Researcher: The target is CutA, the divalent-cation tolerance protein of Escherichia coli: MLDEKSSNTASVVVLCTAPDEATAQDLAAKVLAEKLAACATLIPGATSLYYWEGKLEQEYEVQMILKTTVSHQQALLECLKSHHPYQTPELLVLPVTHGDTDYLSWLNASLR

The starting binder is an antibody Fv: VH: QVQLVQSGAEVKKPGASVKVSCKAFGYTFTRSYMHWVRQAPGQGLEWVGWINPDSGETRYAQKFQGRVTMTRDTSISTAYMELSRLRSDDTAVYYCAREVLTPHKPNTFYWGQGTMVTVSS VL: DIQMTQSPSSVSASVGDRVTIACQASQSVKYDLNWYQQRPGKAPQLLIYKAKFLKSGVPSRFSGSGSGTDFTLTINSLQPEDFATYYCQQEYDGLWTFGGGTKLEIK

Predicted structure:
């Protein structure tokens, strides 16, 4: 059972890929400065594989993992898309179904 | 190698119609919008409209509404732009152009070689 | 339709000069602003997309900046091949609108 603060600001994770670390850092700095995310974790060395026009494509990317709340997620997605070098970037929202109470409290407090 | 190949130059009289073709090579024709852009001699670029080759849906710049018709034939990967009731100020090079969406890298832009349409009495 | 106002309409400059070209939208296009170079008799070629990103193969002397309604293309240390016409183009709402162009001429 979620307490009162959890019911108003349930947490989400946003996945977003960037072409390089400098781009990922710029996007992260922007969304953190605007308090749209509490934390952005940047994982370099991602390899994205997908079929495009019948061919298997490979791109080297940086995986971004952004932590925010349901109430901030739409503004976060809009900010990321607007500043992203891709016209159709990966922007996926995953709900946090359970987490450490102290961490989730910090996350919500960071966005107030 | 992606390529857009347009039909040859046309000379028309005022009041006639012209239909310019743009054949696509090297990609799936139906996956991206086809735009048409014109440029009168010594003038700037002017967007005419787009067609979605998959659905056939079109959108035209307000200036051309009522005079332009964009179509396609998916069996031969070809887009068409027809402009009716031609005037001398419709004299221009007409380009087809395509922005191809790619989700893990920047979009790619392709332009046809252009088709000169001359409208003279 | 969104209107794009480009200034100046022409610039005379020398090799090695720095040139700045401005583009203003009638309403916010956020970052959905492209810059093209066009040489006489050729189709336009993309230089910069989403206001500030260089297309692959474009020299680093080109840069773009701005967001919303006000955008700038800067060319540092002009080279002979840079004398051409430059256009801004918005694509914010799936429509394309071009600026009037800036002709860059050798002084």

How does it sit?

Modeller: Structures and outcomes here all come from computation, not experiment. Numbering is sequential along each chain.

In heavy CDR3, His104 lies against target Ser48, Tyr50, Glu59 and Glu61, Lys105 pairs with target Glu59, and Thr102, Pro106 and Asn107 meet target Trp52, Tyr86 and Gln87, respectively. Heavy Tyr27 and Thr28 reach target Glu53. Light Tyr31, Tyr49, Lys50 and Phe53 line the target from Lys81 to Pro85, where a helix gives way to a loop.

Researcher: What does heavy P106R do?

Modeller: It comes out about level in the prediction. Arginine keeps proline's contact with target Tyr86, adding packing on target Pro85 and a salt bridge to target Asp20. These bring no clear gain, so the start remains the working design.

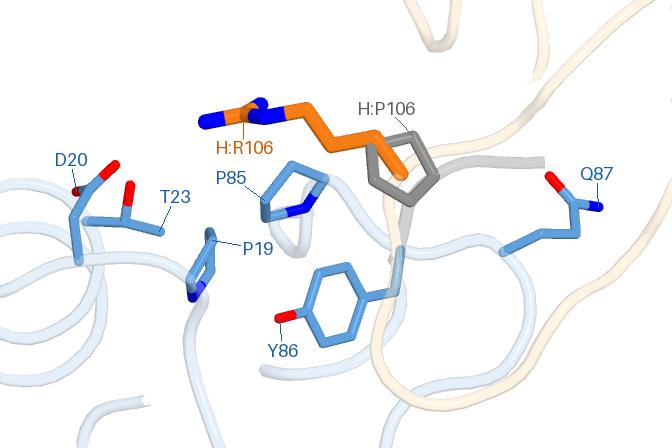
Heavy P106R, with the old side chain gray, the new one orange, and target residues including Asp20, Pro85 and Tyr86 blue. In every panel, a dashed line is a polar contact in that particular model; a bond that most other predictions lack is treated as absent in the text.

Researcher: And heavy H104A?

Modeller: That mutant falls far behind, with no reliable placement on the target. Besides its packing, histidine hydrogen-bonds to target Glu61 and, through backbone, to target Tyr86. Alanine probably leaves this polar niche unfilled.

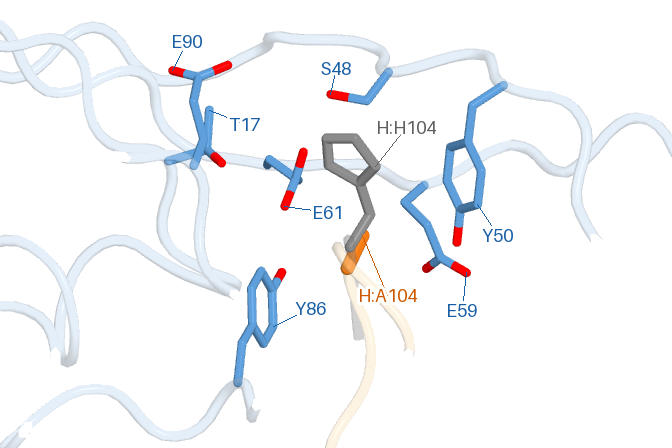
Heavy H104A among target Ser48, Tyr50, Glu59 and Glu61.

Researcher: What about heavy Y27N and V100F with light K50Y?

Modeller: They come out far behind, and the model finds no convincing arrangement. Originally, heavy Tyr27 rests on target Glu53, heavy Val100 grazes target Trp52, and light Lys50 hydrogen-bonds to the backbone of target Lys81 and His84. No single substitution can take the blame.

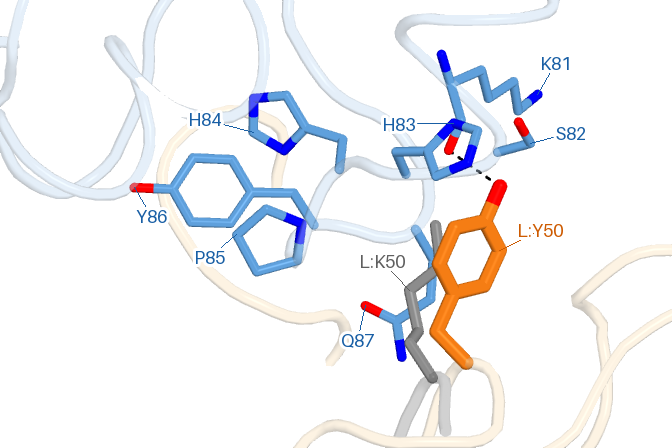
Light K50Y beside target Lys81 through Gln87.

Researcher: Light Y49V, in the framework?

Modeller: The prediction is about even. Tyrosine leans on target Pro85, whereas valine hardly reaches it, so the ring seems dispensable here. The working design keeps tyrosine.

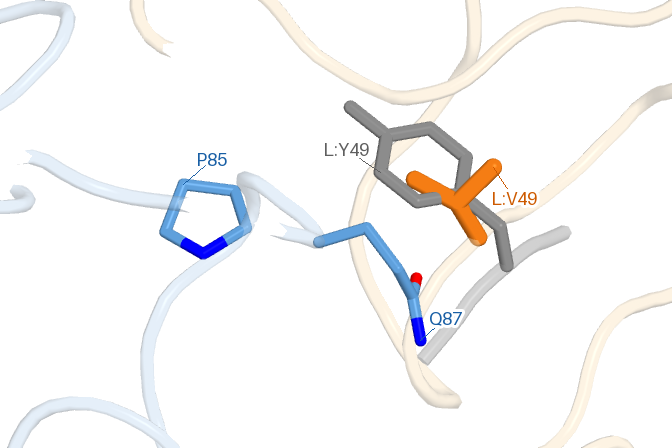
Light Y49V near target Pro85 and Gln87.

Researcher: Suppose heavy T102H and N107Y come with light Y31V.

Modeller: This mutant comes out ahead and becomes the working design. Heavy His102 keeps threonine's contact with target Trp52, adds target Tyr50 and hydrogen-bonds to target Glu57. Heavy Tyr107 still lies against target Gln87, while the backbone hydrogen bond moves to target Pro85. Light Val31 retains target Ser82 but loses tyrosine's bond to target His83. The added aromatic packing may help, but the credit belongs to the group.

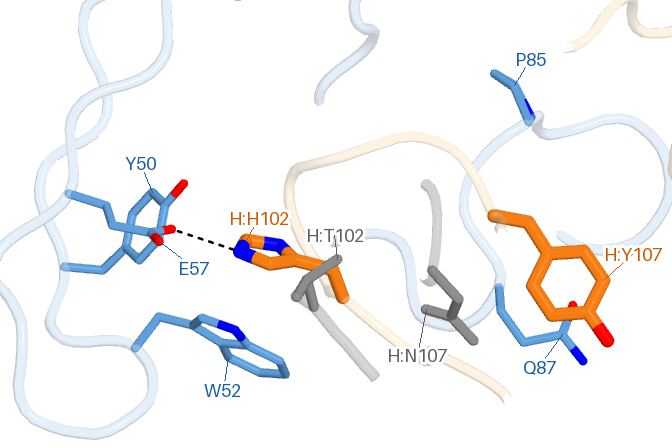
Heavy T102H and N107Y with target Tyr50, Trp52, Glu57, Pro85 and Gln87.

Researcher: How does heavy P106R fare on this background?

Modeller: Now it comes out ahead and is kept. Proline here only brushes target Pro85 and Tyr86, while arginine packs against that Pro85 and forms a salt bridge with target Asp20. Heavy Thr28 also gains hydrogen bonds to target Glu53. The value of this substitution apparently depends on the surrounding residues.

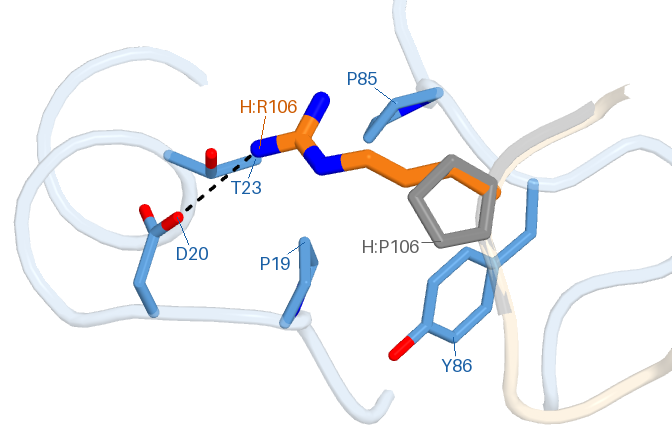
Heavy P106R with target Pro19, Asp20 and Pro85.

Researcher: And light K50V?

Modeller: It lands far behind in the prediction. Lysine donates hydrogen bonds to the backbone of target Lys81, His84 and Tyr86; valine merely sits against target His83. A helix end exposes carbonyl oxygens, which probably favor a positively charged donor.

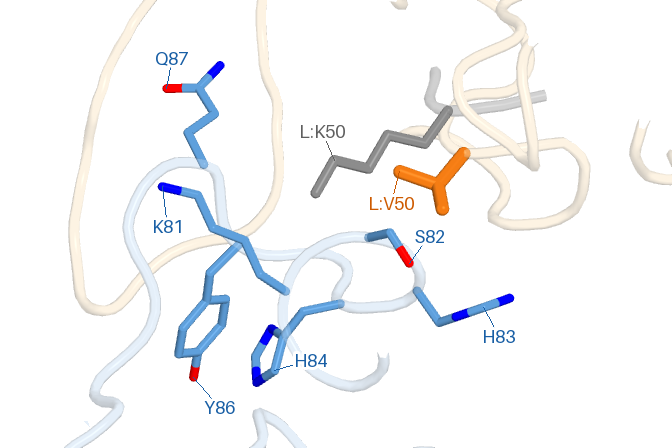
Light K50V near target Lys81, His83, His84 and Tyr86.

Researcher: What of light V31Y, F53Y and E91D together?

Modeller: They finish roughly level and are not adopted. Light Tyr31 adds packing on target His83, light Tyr53 hydrogen-bonds to that residue's backbone, and light position 91 makes no lasting contact either way. Light Lys50 loses its bonds to target His84 and Tyr86, so gains and losses may cancel.

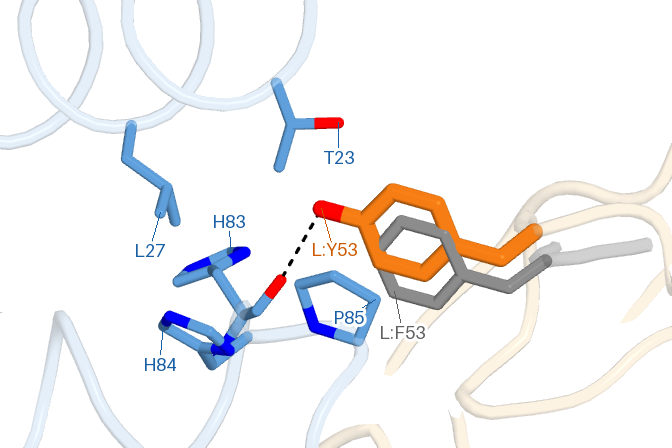
Light F53Y beside target His83, His84 and Pro85.

Researcher: How about light K50Q?

Modeller: The prediction puts it far behind. Glutamine hydrogen-bonds to the backbone of target Ser82 and His84, but lacks lysine's links to target Lys81 and Tyr86. A neutral donor seems insufficient, suggesting that charge or reach matters.

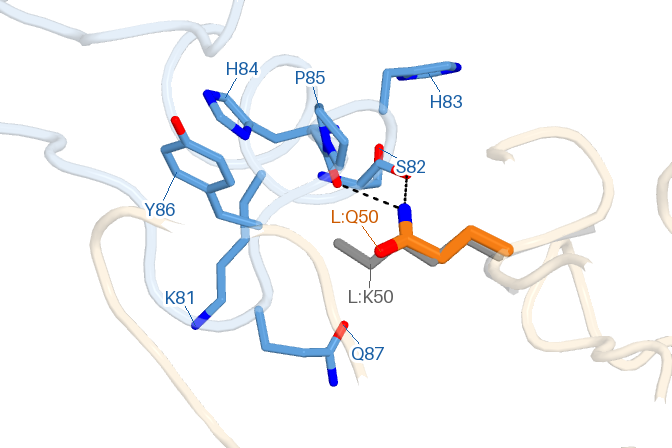
Light K50Q alongside target Lys81 through Gln87.

Researcher: And light F53Y alone?

Modeller: It comes out slightly ahead and joins the working design. The ring stays on target Pro85, trading packing on target His83 and His84 for a hydrogen bond to the backbone of that His83. The added hydroxyl plausibly suits this exposed stretch of backbone.

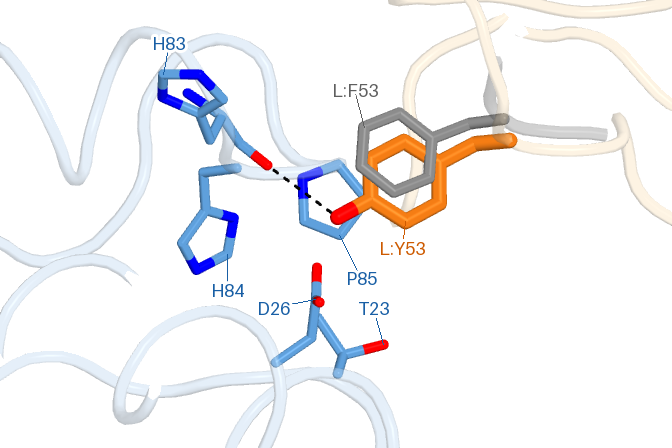
Light F53Y with target Asp26, His83 and Pro85.

Researcher: What happens with heavy R31N?

Modeller: The mutant is about level, so arginine stays. Its packing on target Trp52 dwindles to a glancing touch with asparagine, while heavy Arg98 gains a salt bridge to target Glu53, perhaps compensating.

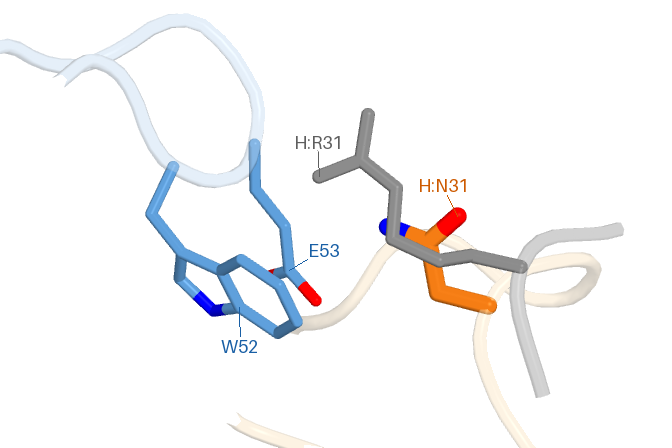
Heavy R31N near target Trp52 and Glu53.

Researcher: Light K52N?

Modeller: The prediction hardly moves, and lysine stays. Asparagine gives up the salt bridge to target Asp26 with nothing in exchange, so that pair probably contributes little, as is common when charges are exposed to water.

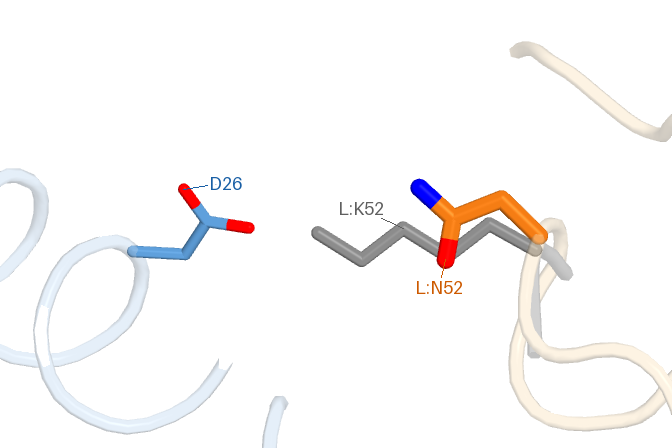
Light K52N opposite target Asp26.

Researcher: And light V31S?

Modeller: It comes out about even and is not kept. Valine's packing on target His83 gives way to hydrogen bonds with target Ser82 and His83, while light Lys50 loses its bond to that Ser82. The position seems to accept polar and nonpolar side chains.

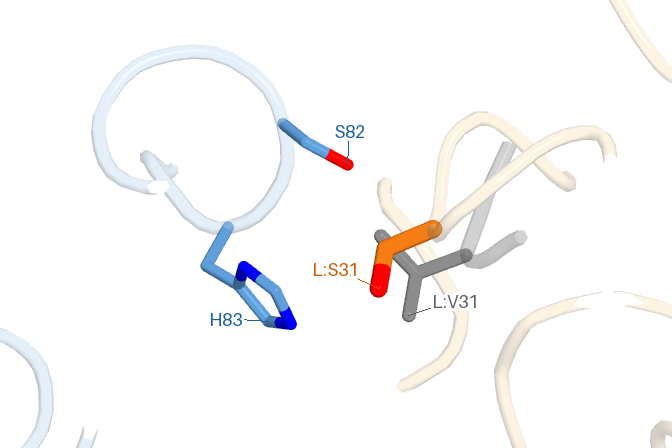
Light V31S beside target Ser82 and His83.

Researcher: What does heavy K105L do?

Modeller: It falls behind in the prediction. Leucine still lies against target Glu59 but cannot form lysine's salt bridges with target Glu57 and Glu59. This acidic patch appears to need the charge.

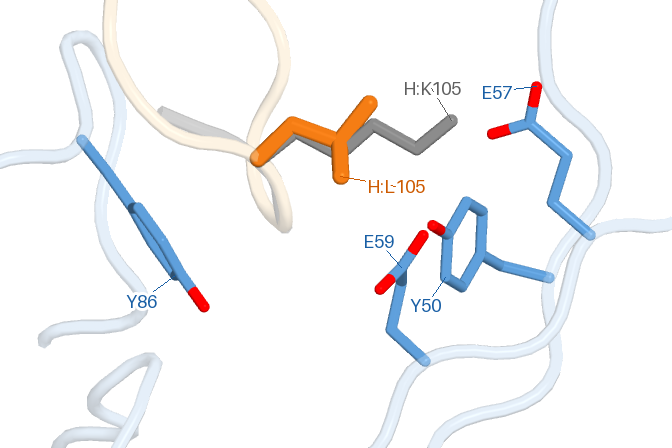
Heavy K105L with target Glu57 and Glu59.

Researcher: Heavy H102M?

Modeller: That probably comes out behind, so histidine stays. Methionine preserves the packing on target Tyr50 and Trp52, but touches target Glu57 without histidine's hydrogen bond. Heavy Lys105 also loses its bridge to that glutamate, hinting that packing alone cannot replace the polar network.

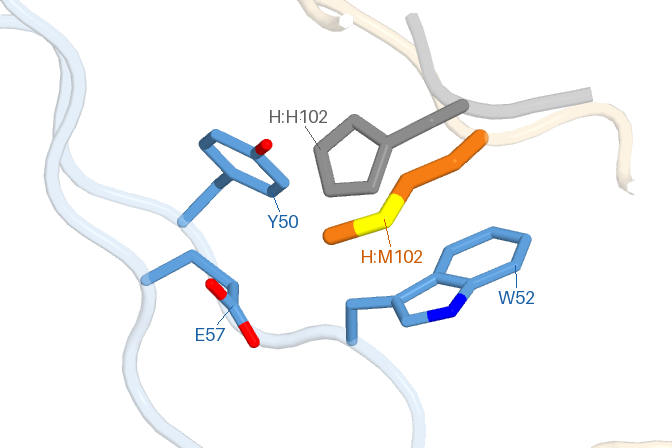
Heavy H102M among target Tyr50, Trp52 and Glu57.

Researcher: What about heavy R31N and E99Q with light D93G?

Modeller: They roughly tie with the working design, which is unchanged. Heavy Asn31 loses the packing on target Trp52, heavy Gln99 just skims target Gln87, and light position 93 has no stable contact before or after. Heavy Arg98 again picks up target Glu53, possibly offsetting the loss.

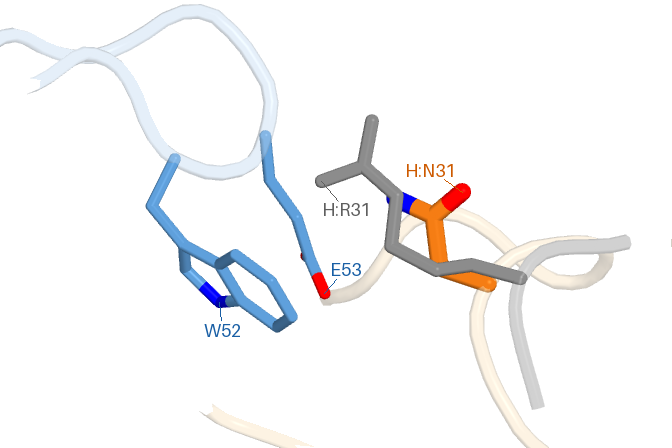
Heavy R31N beside target Trp52 and Glu53.

Researcher: And heavy P53L, in CDR2?

Modeller: It comes out ahead in the prediction and is kept. Neither proline nor leucine holds a contact with the target, so direct contacts do not explain it. Heavy Tyr27 gains packing and heavy Arg98 a salt bridge, both with target Glu53. The loops may settle differently, though that bridge also appears in mutants that finish level.

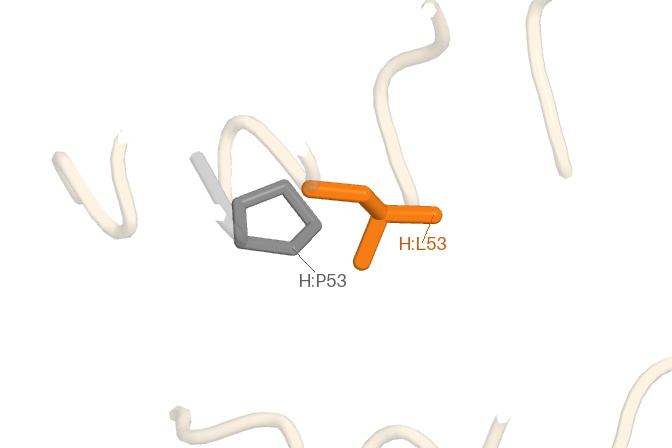
Heavy P53L, with no target residue near enough to draw.

Researcher: Which design is best overall?

Modeller: The one carrying heavy P53L, T102H, P106R and N107Y with light Y31V and F53Y: VH: QVQLVQSGAEVKKPGASVKVSCKAFGYTFTRSYMHWVRQAPGQGLEWVGWINLDSGETRYAQKFQGRVTMTRDTSISTAYMELSRLRSDDTAVYYCAREVLHPHKRYTFYWGQGTMVTVSS VL: DIQMTQSPSSVSASVGDRVTIACQASQSVKVDLNWYQQRPGKAPQLLIYKAKYLKSGVPSRFSGSGSGTDFTLTINSLQPEDFATYYCQQEYDGLWTFGGGTKLEIK

It comes out far ahead of the start, with moderate confidence in its predicted interface.

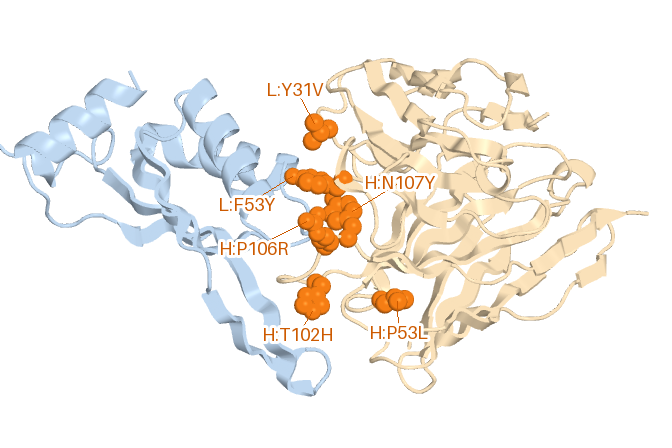
The final complex, with the target pale blue, the binder pale orange and side chains changed from the start as orange spheres.

Researcher: So what does this target want from a binder?

Modeller: The predictions favor a heavy CDR3 that matches the target's aromatic and acidic strands: histidines at 102 and 104 that both pack and hydrogen-bond, and lysine at 105 facing target Glu57 and Glu59. Heavy Arg106, reaching target Asp20, helps once heavy His102, heavy Tyr107 and light Val31 are present. Heavy Leu53 helps too, apparently indirectly.

At the target's helix end, they favor donors to the backbone: light Lys50 above all, with a small benefit from light Tyr53. Light positions 31, 49 and 52 and heavy position 31 are more forgiving.

They argue against shrinking heavy His104 to alanine, removing the charge from light Lys50 or heavy Lys105, and probably against a purely nonpolar side chain at heavy position 102.